A nanobody against a Roadblock/LAMTOR2 domain-containing protein

The starting design is a 119-residue nanobody (VHH) that sits with all three CDR loops against a Roadblock/LAMTOR2 domain-containing protein from Methanomicrobiales. All structures and effects on binding come from a predictive model, and none is measured.

Target sequence: MLKQILNKFLILHDVQAAIVIQENGEIIQSMKSGIMIKEELQEVIATIMLDSKKTAAQFGNASLSMVFVEFSDHFLILGPVMEEFYLVVIAKNTANIGQITYEMKKNQDAIVSLL

Starting nanobody: EVQLQESGGGLVQAGGSLRLSCAASGRTSSLLDMGWFRQAPGKEREFVAEILLRIGSTYYADSVKGRFTISRDNAKNTVYLQMNSLKPEDTAVYYCAADDKWESDDYYWGQGTQVTVSS

Predicted complex (target, then binder):
């Protein structure tokens, strides 16, 4: 069930992975195509999300909506789906970010219902 | 590498119960989910049940909801399928399947265990 929803991201152009991860760094489910997720990535994602939440708190009542990290050839797009759970999308830098973020928001409730 | 070994299949009368086991061995710490599929002669392999190993959430095919229960034993790297109120249409080879966070191509599969439900 959850893999079926995550697969909706893998059919998007140049998306390489869709991952549901807990705040503590534990991967709950993933779909991947042509990429290897290294062990260290889990800890890095948890750190990015924690620090991003701290940053958002400095702007009053703002809550974190989306974190976007661009590398020379890849994007990492992270968004909360519910308390303690995040959706992470990894894509080539040629991917359609607008399409990806739209699908992340569109499928948020469905992902929550399966957690 | 992960290896899966099913056990617990057999012959049972309609209305009876059977408990399948799937023991995982090898690099099991990377597993994210385990579950069961089945294949009857002349039919495609179909989903039966799945459990997310980290949080324990379970999912079932409509045809087995209320009759089958998937569970896990964290200490033994084993999942179970408790099959109650068995019907002749449940007759199939039952396959254990698992997925991990490192491999993206396909499930790991067991060799399968035969379940036969007689009238």
């Amino acid at each position: 069930m959850l893999k079926q929803i995550l697969n909706k991201f893998l059919i998007l152009h140049d998306v390489q992975a869709a991952i549901v991860i807990q705040e503590n760094g534990e991967i709950i489910q993933s779909m991947k195509s042509g990429i290897m997720i290294k062990e260290e990535l889990q800890e890095v994602i948890a750190t990015i999300m924690l620090d991003s939440k701290k940053t958002a708190a400095q702007f009053g009542n703002a809550s974190l909506s989306m974190v976007f990290v661009e590398f020379s050839d890849h994007f990492l797009i992270l968004g909360p789906v519910m308390e303690e759970f995040y959706l992470v999308v990894i894509a080539k830098n040629t991917a359609n970010i607008g399409q990806i973020t739209y699908e992340m928001k569109k499928n948020q409730d469905a992902i929550v219902s399966l957690l | 590498e992960v290896q899966l070994q099913e056990s617990g299949g057999g012959l049972v009368q309609a209305g009876g119960s059977l408990r399948l086991s799937c023991a995982a061995s090898g690099r099991t710490s990377s597993l994210l989910d385990m579950g069961w599929f089945r294949q009857a002669p002349g039919k495609e392999r179909e989903f039966v049940a799945e459990i997310l190993l980290r949080i324990g959430s379970t999912y079932y095919a409509d045809s087995v909801k209320g009759r089958f229960t998937i569970s896990r034993d964290n200490a033994k790297n084993t999942v179970y399928l408790q099959m109650n109120s068995l019907k002749p249409e449940d007759t199939a080879v039952y396959y254990c399947a698992a997925d991990d966070k490192w491999e993206s191509d396909d499930y790991y599969w067991g060799q399968g265990t035969q379940v036969t439900v007689s009238s």

Numbering is sequential along each chain and follows no antibody scheme; residues belong to the nanobody unless labelled as the target's. CDR1 meets target I27 and Q29. CDR2 covers target E26 and I28 and both ends of the target chain, at M1, L114 and L115. CDR3 reaches target K3, K32 and I37 to E39. Each variant is made from the running best, initially this design, and compared with it.

1. The first variant combines D33N, Y59W and S104D. D33 hydrogen-bonds to target Q29, Y59 lies against target M1 and L114 and bonds to the latter's backbone, and S104 grazes target K32. The variant ranks about the same and is not kept. N33 retains its hydrogen bond, W59 keeps only the packing, and D104 has no steady contact. New contacts from D99 to target K3 and Q29 may offset the lost bond.

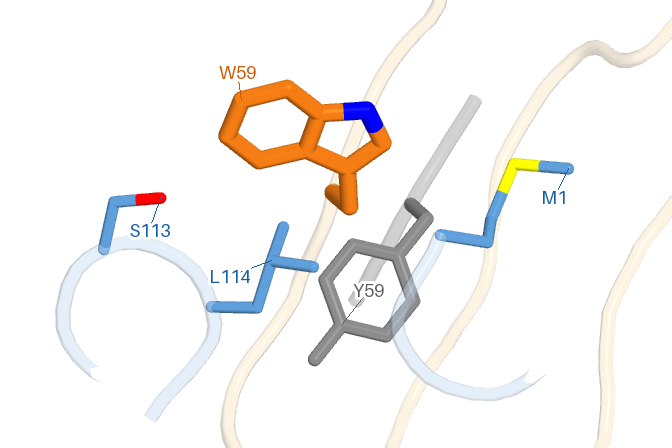
Y59W beside target M1, S113 and L114, with the old side chain gray, the new one orange and target residues blue. In every panel, a dashed line is a polar contact in that particular model; the description keeps to bonds found in a majority of the models.

2. S57R replaces a CDR2 serine that hydrogen-bonds to the backbone of target L115. The calculation favors it, and it becomes the running best. R57 keeps that bond, adds one to the backbone of target S113 and rests on target L114, although E103 loses its bond to target K32. A long, positive side chain probably suits the carbonyl oxygens exposed where the target's last helix ends.

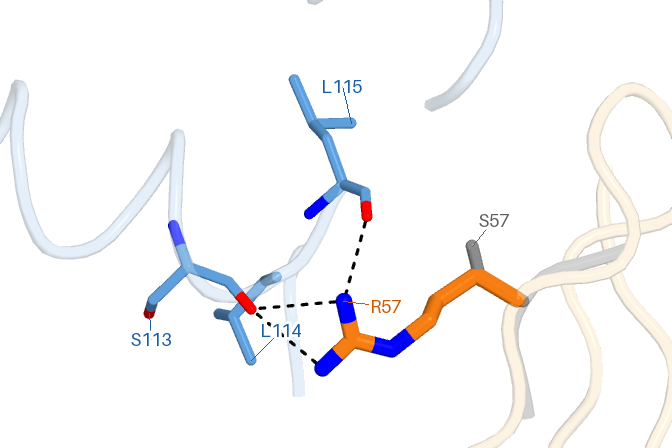
S57R with target S113, L114 and L115.

3. L32I, I55L and S104N span the three loops. L32 contacts target I27, I28 and Q29, I55 sits against target I28, F85 and L115, and S104 meets target M31. The set is predicted to be harmless but no help, and is dropped. I32 keeps only target Q29, and N104 makes glancing contacts. L55 retains its partners, suggesting that this hydrophobic patch accepts either isomer.

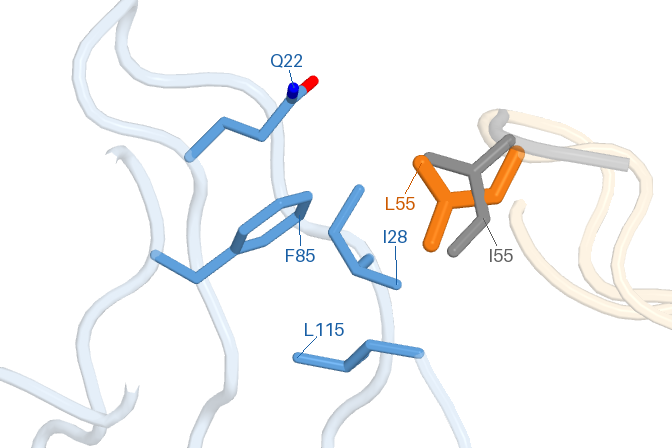
I55L with target Q22, I28, F85 and L115.

4. W102F shrinks a CDR3 aromatic that lies along target I37, K38 and E39 and bonds through its backbone to target K32. The ranking is essentially unchanged, so W102 stays. F102 contacts only target E39, which suggests that tryptophan's wider contacts add little here.

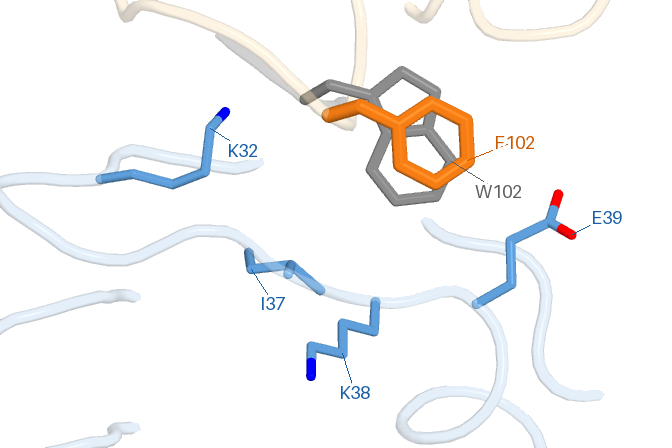
W102F with target K32, I37, K38 and E39.

5. R57L exchanges the arginine that touches target L114 and bonds to the backbone of target S113 and L115. It is strongly disfavored by the calculation, which cannot place the nanobody reliably. Leucine's side chain donates no hydrogen bonds, the likely cause.

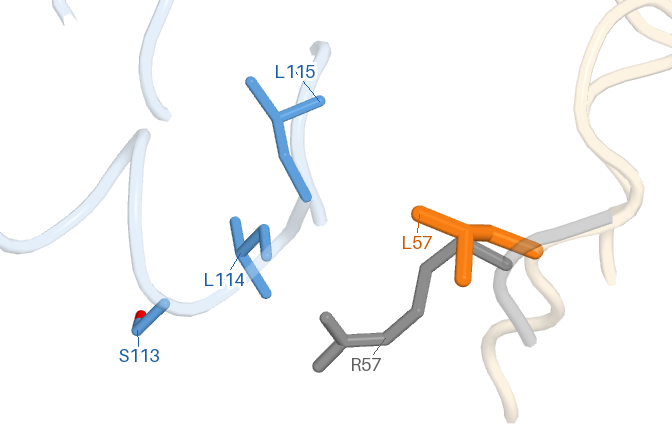
R57L with target S113, L114 and L115.

6. L32A, W102F and D105S come together. L32 contacts target I27 to Q29, W102 contacts target K32 and I37 to E39, and D105 brushes target K32. The variant ranks better, and all three mutations are carried forward. A32 touches only target Q29, while F102 packs against target I27, I37, E39 and Q42 and pairs its backbone with that of target I37. S105 remains peripheral. Elsewhere, R27 gains a salt bridge to target E39, R54 a hydrogen bond to target Q22, and D99 packing against target K3. Since W102F alone is neutral, the smaller A32 may make room for the ring beside target I27, but no single mutation can be credited.

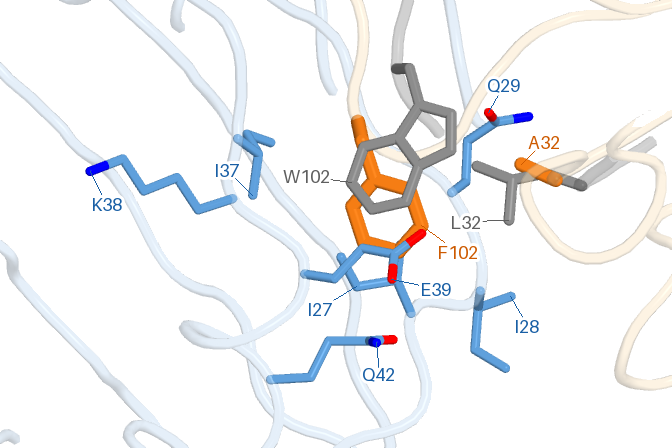
W102F and L32A with target I27 to Q29, I37 to E39 and Q42.

7. The next variant carries D33L, R54T and F102I. D33 now forms a salt bridge with target K3, R54 contacts target Q22, E26 and I28, and F102 occupies the site around target I27 and I37. The combination is predicted to be very harmful, and its placement is uncertain. Losing either the charge pair or the ring could be responsible, and R54T may contribute.

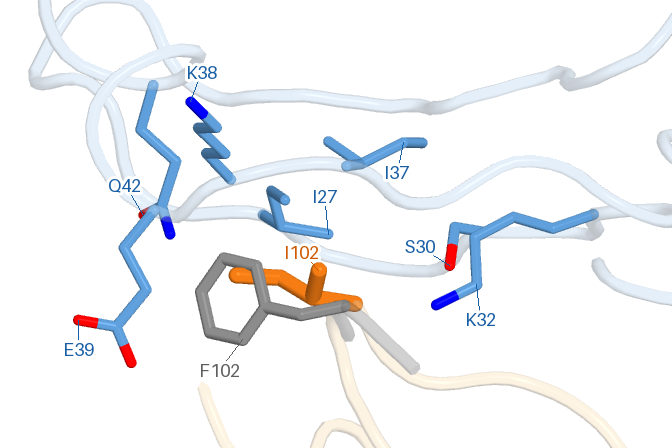
F102I with target I27, I37, E39 and Q42.

8. E103D shortens a CDR3 residue that only skims target K32 and M36. It is computed to be neutral and is not adopted. D103 is similarly marginal, consistent with a side chain that contributes little.

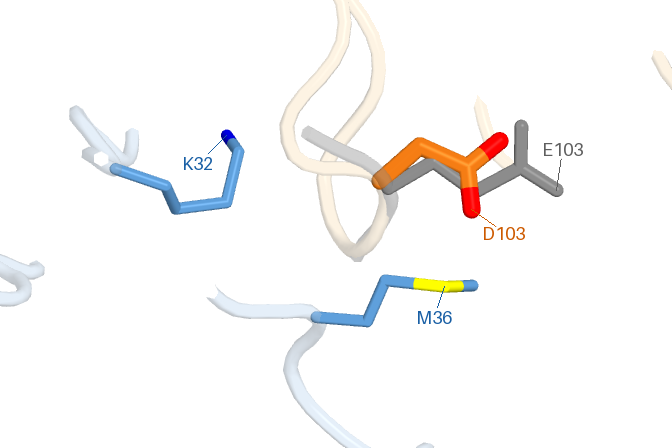
E103D with target K32 and M36.

9. L52A, K101I and S104Q are combined. L52 lightly touches target L2, I28 and Q29, as S104 does target K32. K101 forms a salt bridge with target E26, lies on target I27 and bonds through its backbone to target S30. The variant ranks far worse, with no dependable binding geometry. Loss of the lysine's charge is one plausible cause, and a gap left at position 52 is another.

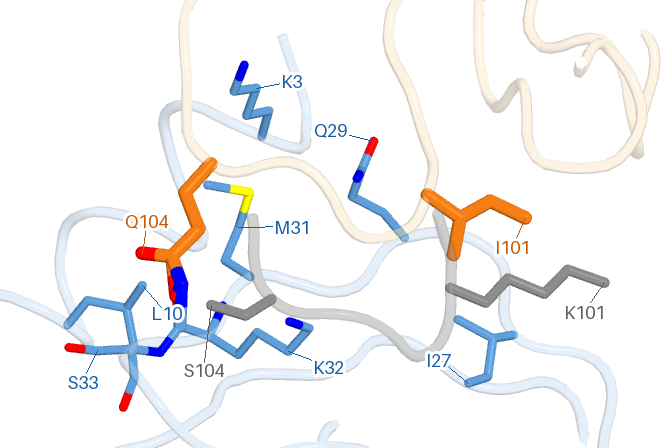
K101I and S104Q with target K3, I27, Q29, M31 and K32.

10. R57H, K101R and S105D alter the arginine bonded to the backbone of target S113 to L115, the lysine paired with target E26, and a serine grazing target K32. The calculation strongly disfavors the set. H57 still packs but bonds only to target L115. R101 keeps its salt bridge, and D105 gains contacts, including a salt bridge to target K32. The lost bonds at position 57 may outweigh these gains, though the effects are not separated.

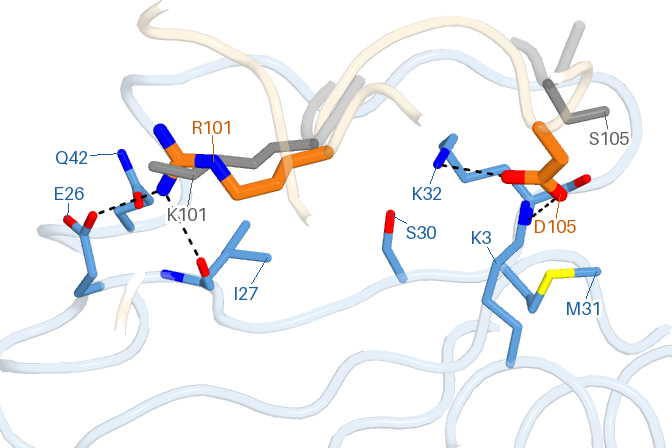
K101R and S105D with target K3, E26, I27 and S30 to K32.

11. Y59A removes the CDR2 ring that lies against target M1 and L114, along with its hydroxyl. The mutation is computed to be highly unfavorable, and the complex is poorly defined. Because tryptophan is tolerated in variant 1 without the bond to the target L114 backbone, aromatic packing is probably what matters most.

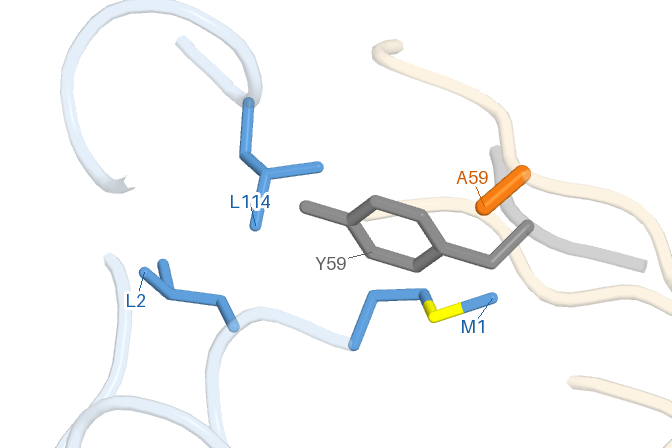
Y59A with target M1, L2 and L114.

12. L52Y enlarges a CDR2 residue in light contact with target L2, I28 and Q29. It ranks far worse and yields no trustworthy pose. The old contacts do not explain so large an effect, but there may be too little room for a ring.

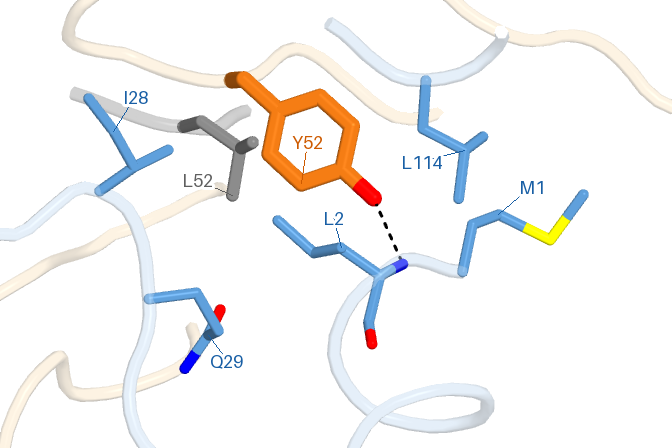
L52Y with target M1, L2, I28, Q29 and L114.

13. D33H replaces the CDR1 aspartate paired with target K3. This is predicted to be very harmful, and the model finds no convincing arrangement. Histidine is bulkier and lacks the negative charge. Since asparagine is tolerated in variant 1, on an earlier background, shape may matter as well as charge.

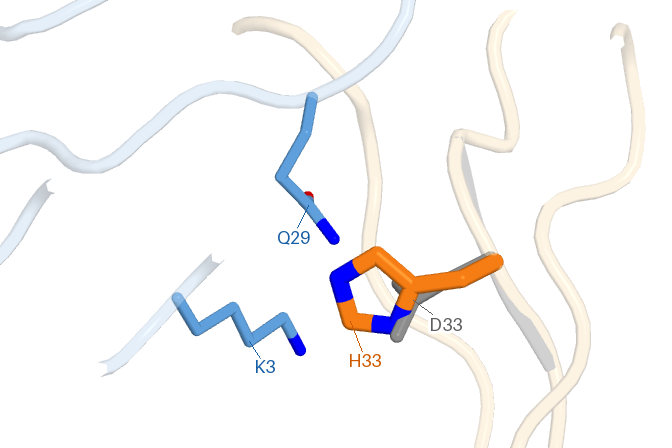
D33H, laid onto the earlier design's pose, with target K3 and Q29.

14. R57L, F102R and S104L change residues that contact the target's C-terminus, the site around target I37 and, faintly, target K32. The variant is heavily disfavored by the calculation and cannot be positioned with confidence. R57L alone does as much in variant 5, so little can be inferred about the other two.

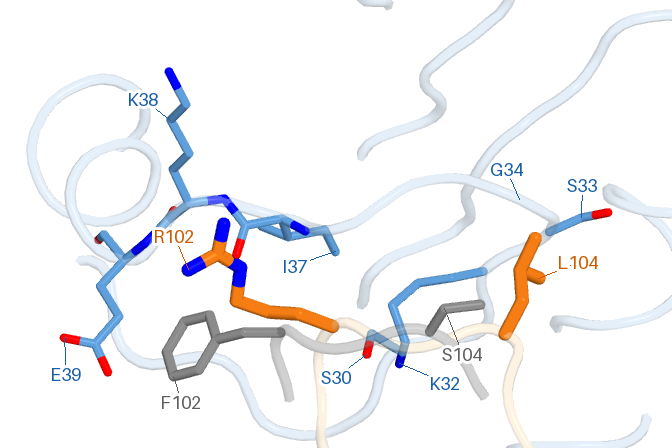
F102R and S104L, laid onto the earlier design's pose, with target S30, K32 to G34 and I37 to E39.

15. Y59R, D99E and D100N are made together. Y59 rests on target M1 and L114, D99 forms a salt bridge with target K3, and the D100 backbone bonds to target K32. The result ranks far worse, leaving the pose unresolved. Loss of the ring at 59 would fit variant 11, although the CDR3 mutations may add to it.

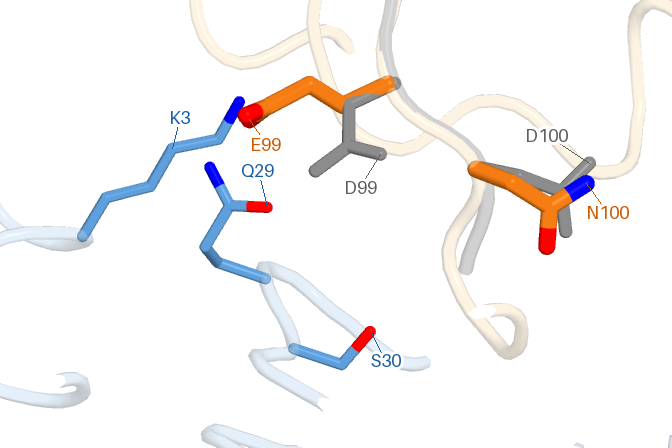
D99E and D100N, laid onto the earlier design's pose, with target K3, Q29 and S30.

16. F102N puts a small amide in place of the ring contacting target I27, I37, E39 and Q42. It is computed to be very unfavorable. N102 keeps the backbone pairing with target I37 and bonds to target Q42, but the packing disappears, as does the salt bridge from R27 to target E39. A polar contact apparently cannot replace the ring's buried surface.

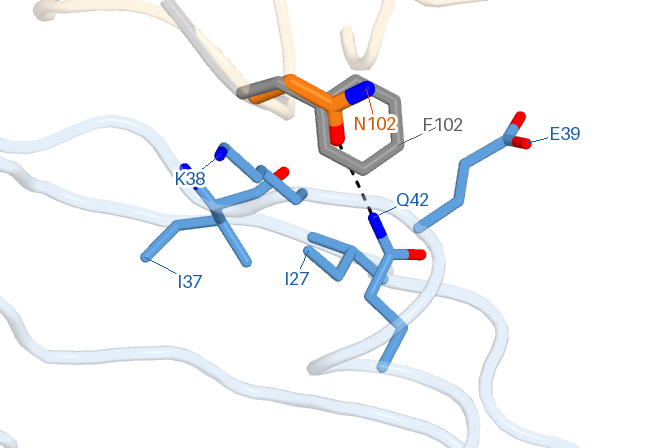
F102N with target I27, I37 to E39 and Q42.

17. F102L substitutes an aliphatic side chain for the same ring. It ranks worse, though less severely than F102N. L102 holds target I37 and E39 but no longer reaches target I27 or Q42, and the R27 salt bridge is again lost. Leucine seems to fill the site only partly.

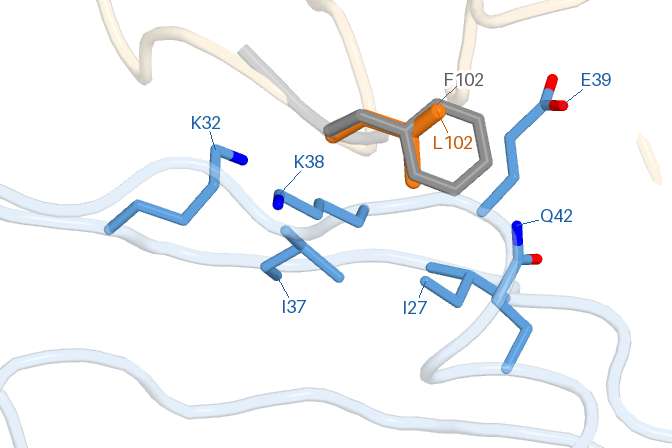
F102L with target I27, K32, I37 to E39 and Q42.

18. R54Q removes the charge from a CDR2 residue that bonds to target Q22 and lies against target E26 and I28. The mutation is predicted to be helpful and joins the running best. Q54 keeps only the contact with target I28, and D99 loses its packing against target K3, so the contacts do not explain the gain.

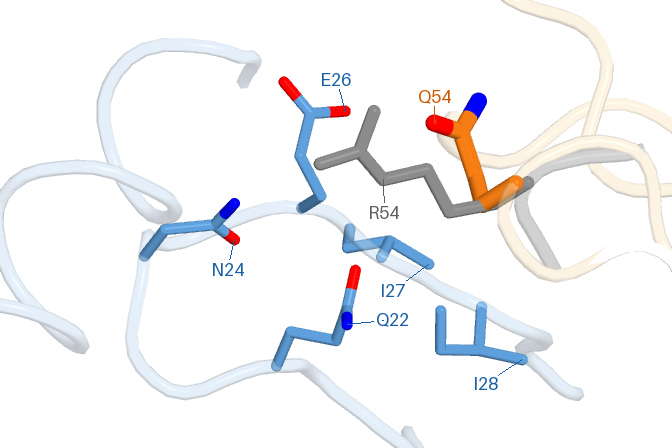
R54Q with target Q22, N24 and E26 to I28.

19. D33E, E50M and D100S touch each loop. D33 now only grazes target K3 and Q29, E50 brushes target M1, K3 and Q29, and the D100 backbone bonds to target K32. The calculation favors the variant, and all three are kept. E33 hydrogen-bonds to target Q29, M50 packs against target M1, and S100 preserves the backbone bond. Q54, D99 and K101 gain hydrogen bonds to target Q22, Q29 and I27, respectively. Longer reach at 33 and a nonpolar partner for target M1 are plausible reasons, but neither is tested alone.

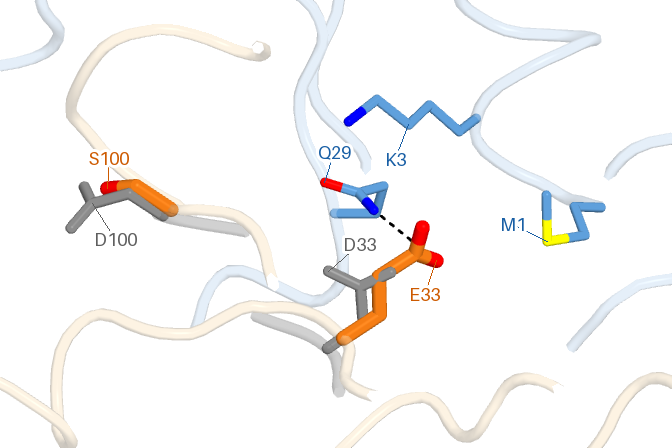
D100S and D33E with target M1, K3 and Q29.

Variant 19 is the best design overall. It carries L32A, D33E, E50M, R54Q, S57R, D100S, W102F and D105S, ranks far better than the start, and has a confidently predicted interface.

Final nanobody: EVQLQESGGGLVQAGGSLRLSCAASGRTSSLAEMGWFRQAPGKEREFVAMILLQIGRTYYADSVKGRFTISRDNAKNTVYLQMNSLKPEDTAVYYCAADSKFESSDYYWGQGTQVTVSS

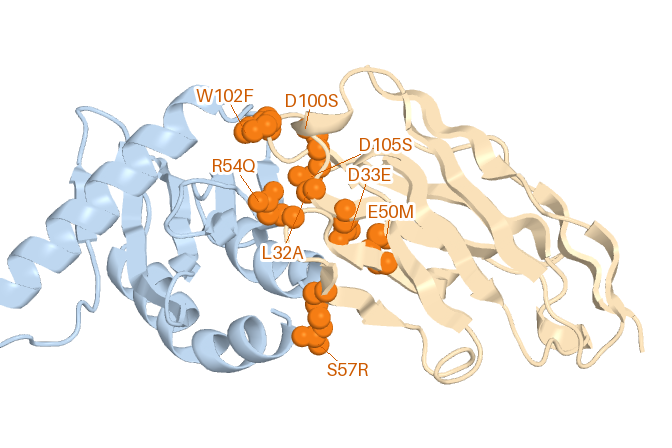
The final complex, with the target pale blue, the nanobody pale orange and side chains that differ from the start as orange spheres.

Against this target, the predictions favor an interface carried by positions 57, 59 and 102. They favor arginine at 57 to bond with the target's C-terminal backbone, an aromatic at 59 to cover target M1 and L114, and an aromatic at 102, where phenylalanine, accompanied by A32 and S105, fills the site around target I27 and I37. Glutamine is preferred to arginine at 54.

Less direct evidence supports an aliphatic residue at 55, methionine at 50, acidic residues at 33 and 99 near target Q29 and K3, and a positive residue at 101 facing target E26. Positions 100 and 103 bond through their backbones and appear more tolerant. The predictions argue against leucine at 57, removing the rings at 59 or 102, and introducing rings at 33 or 52.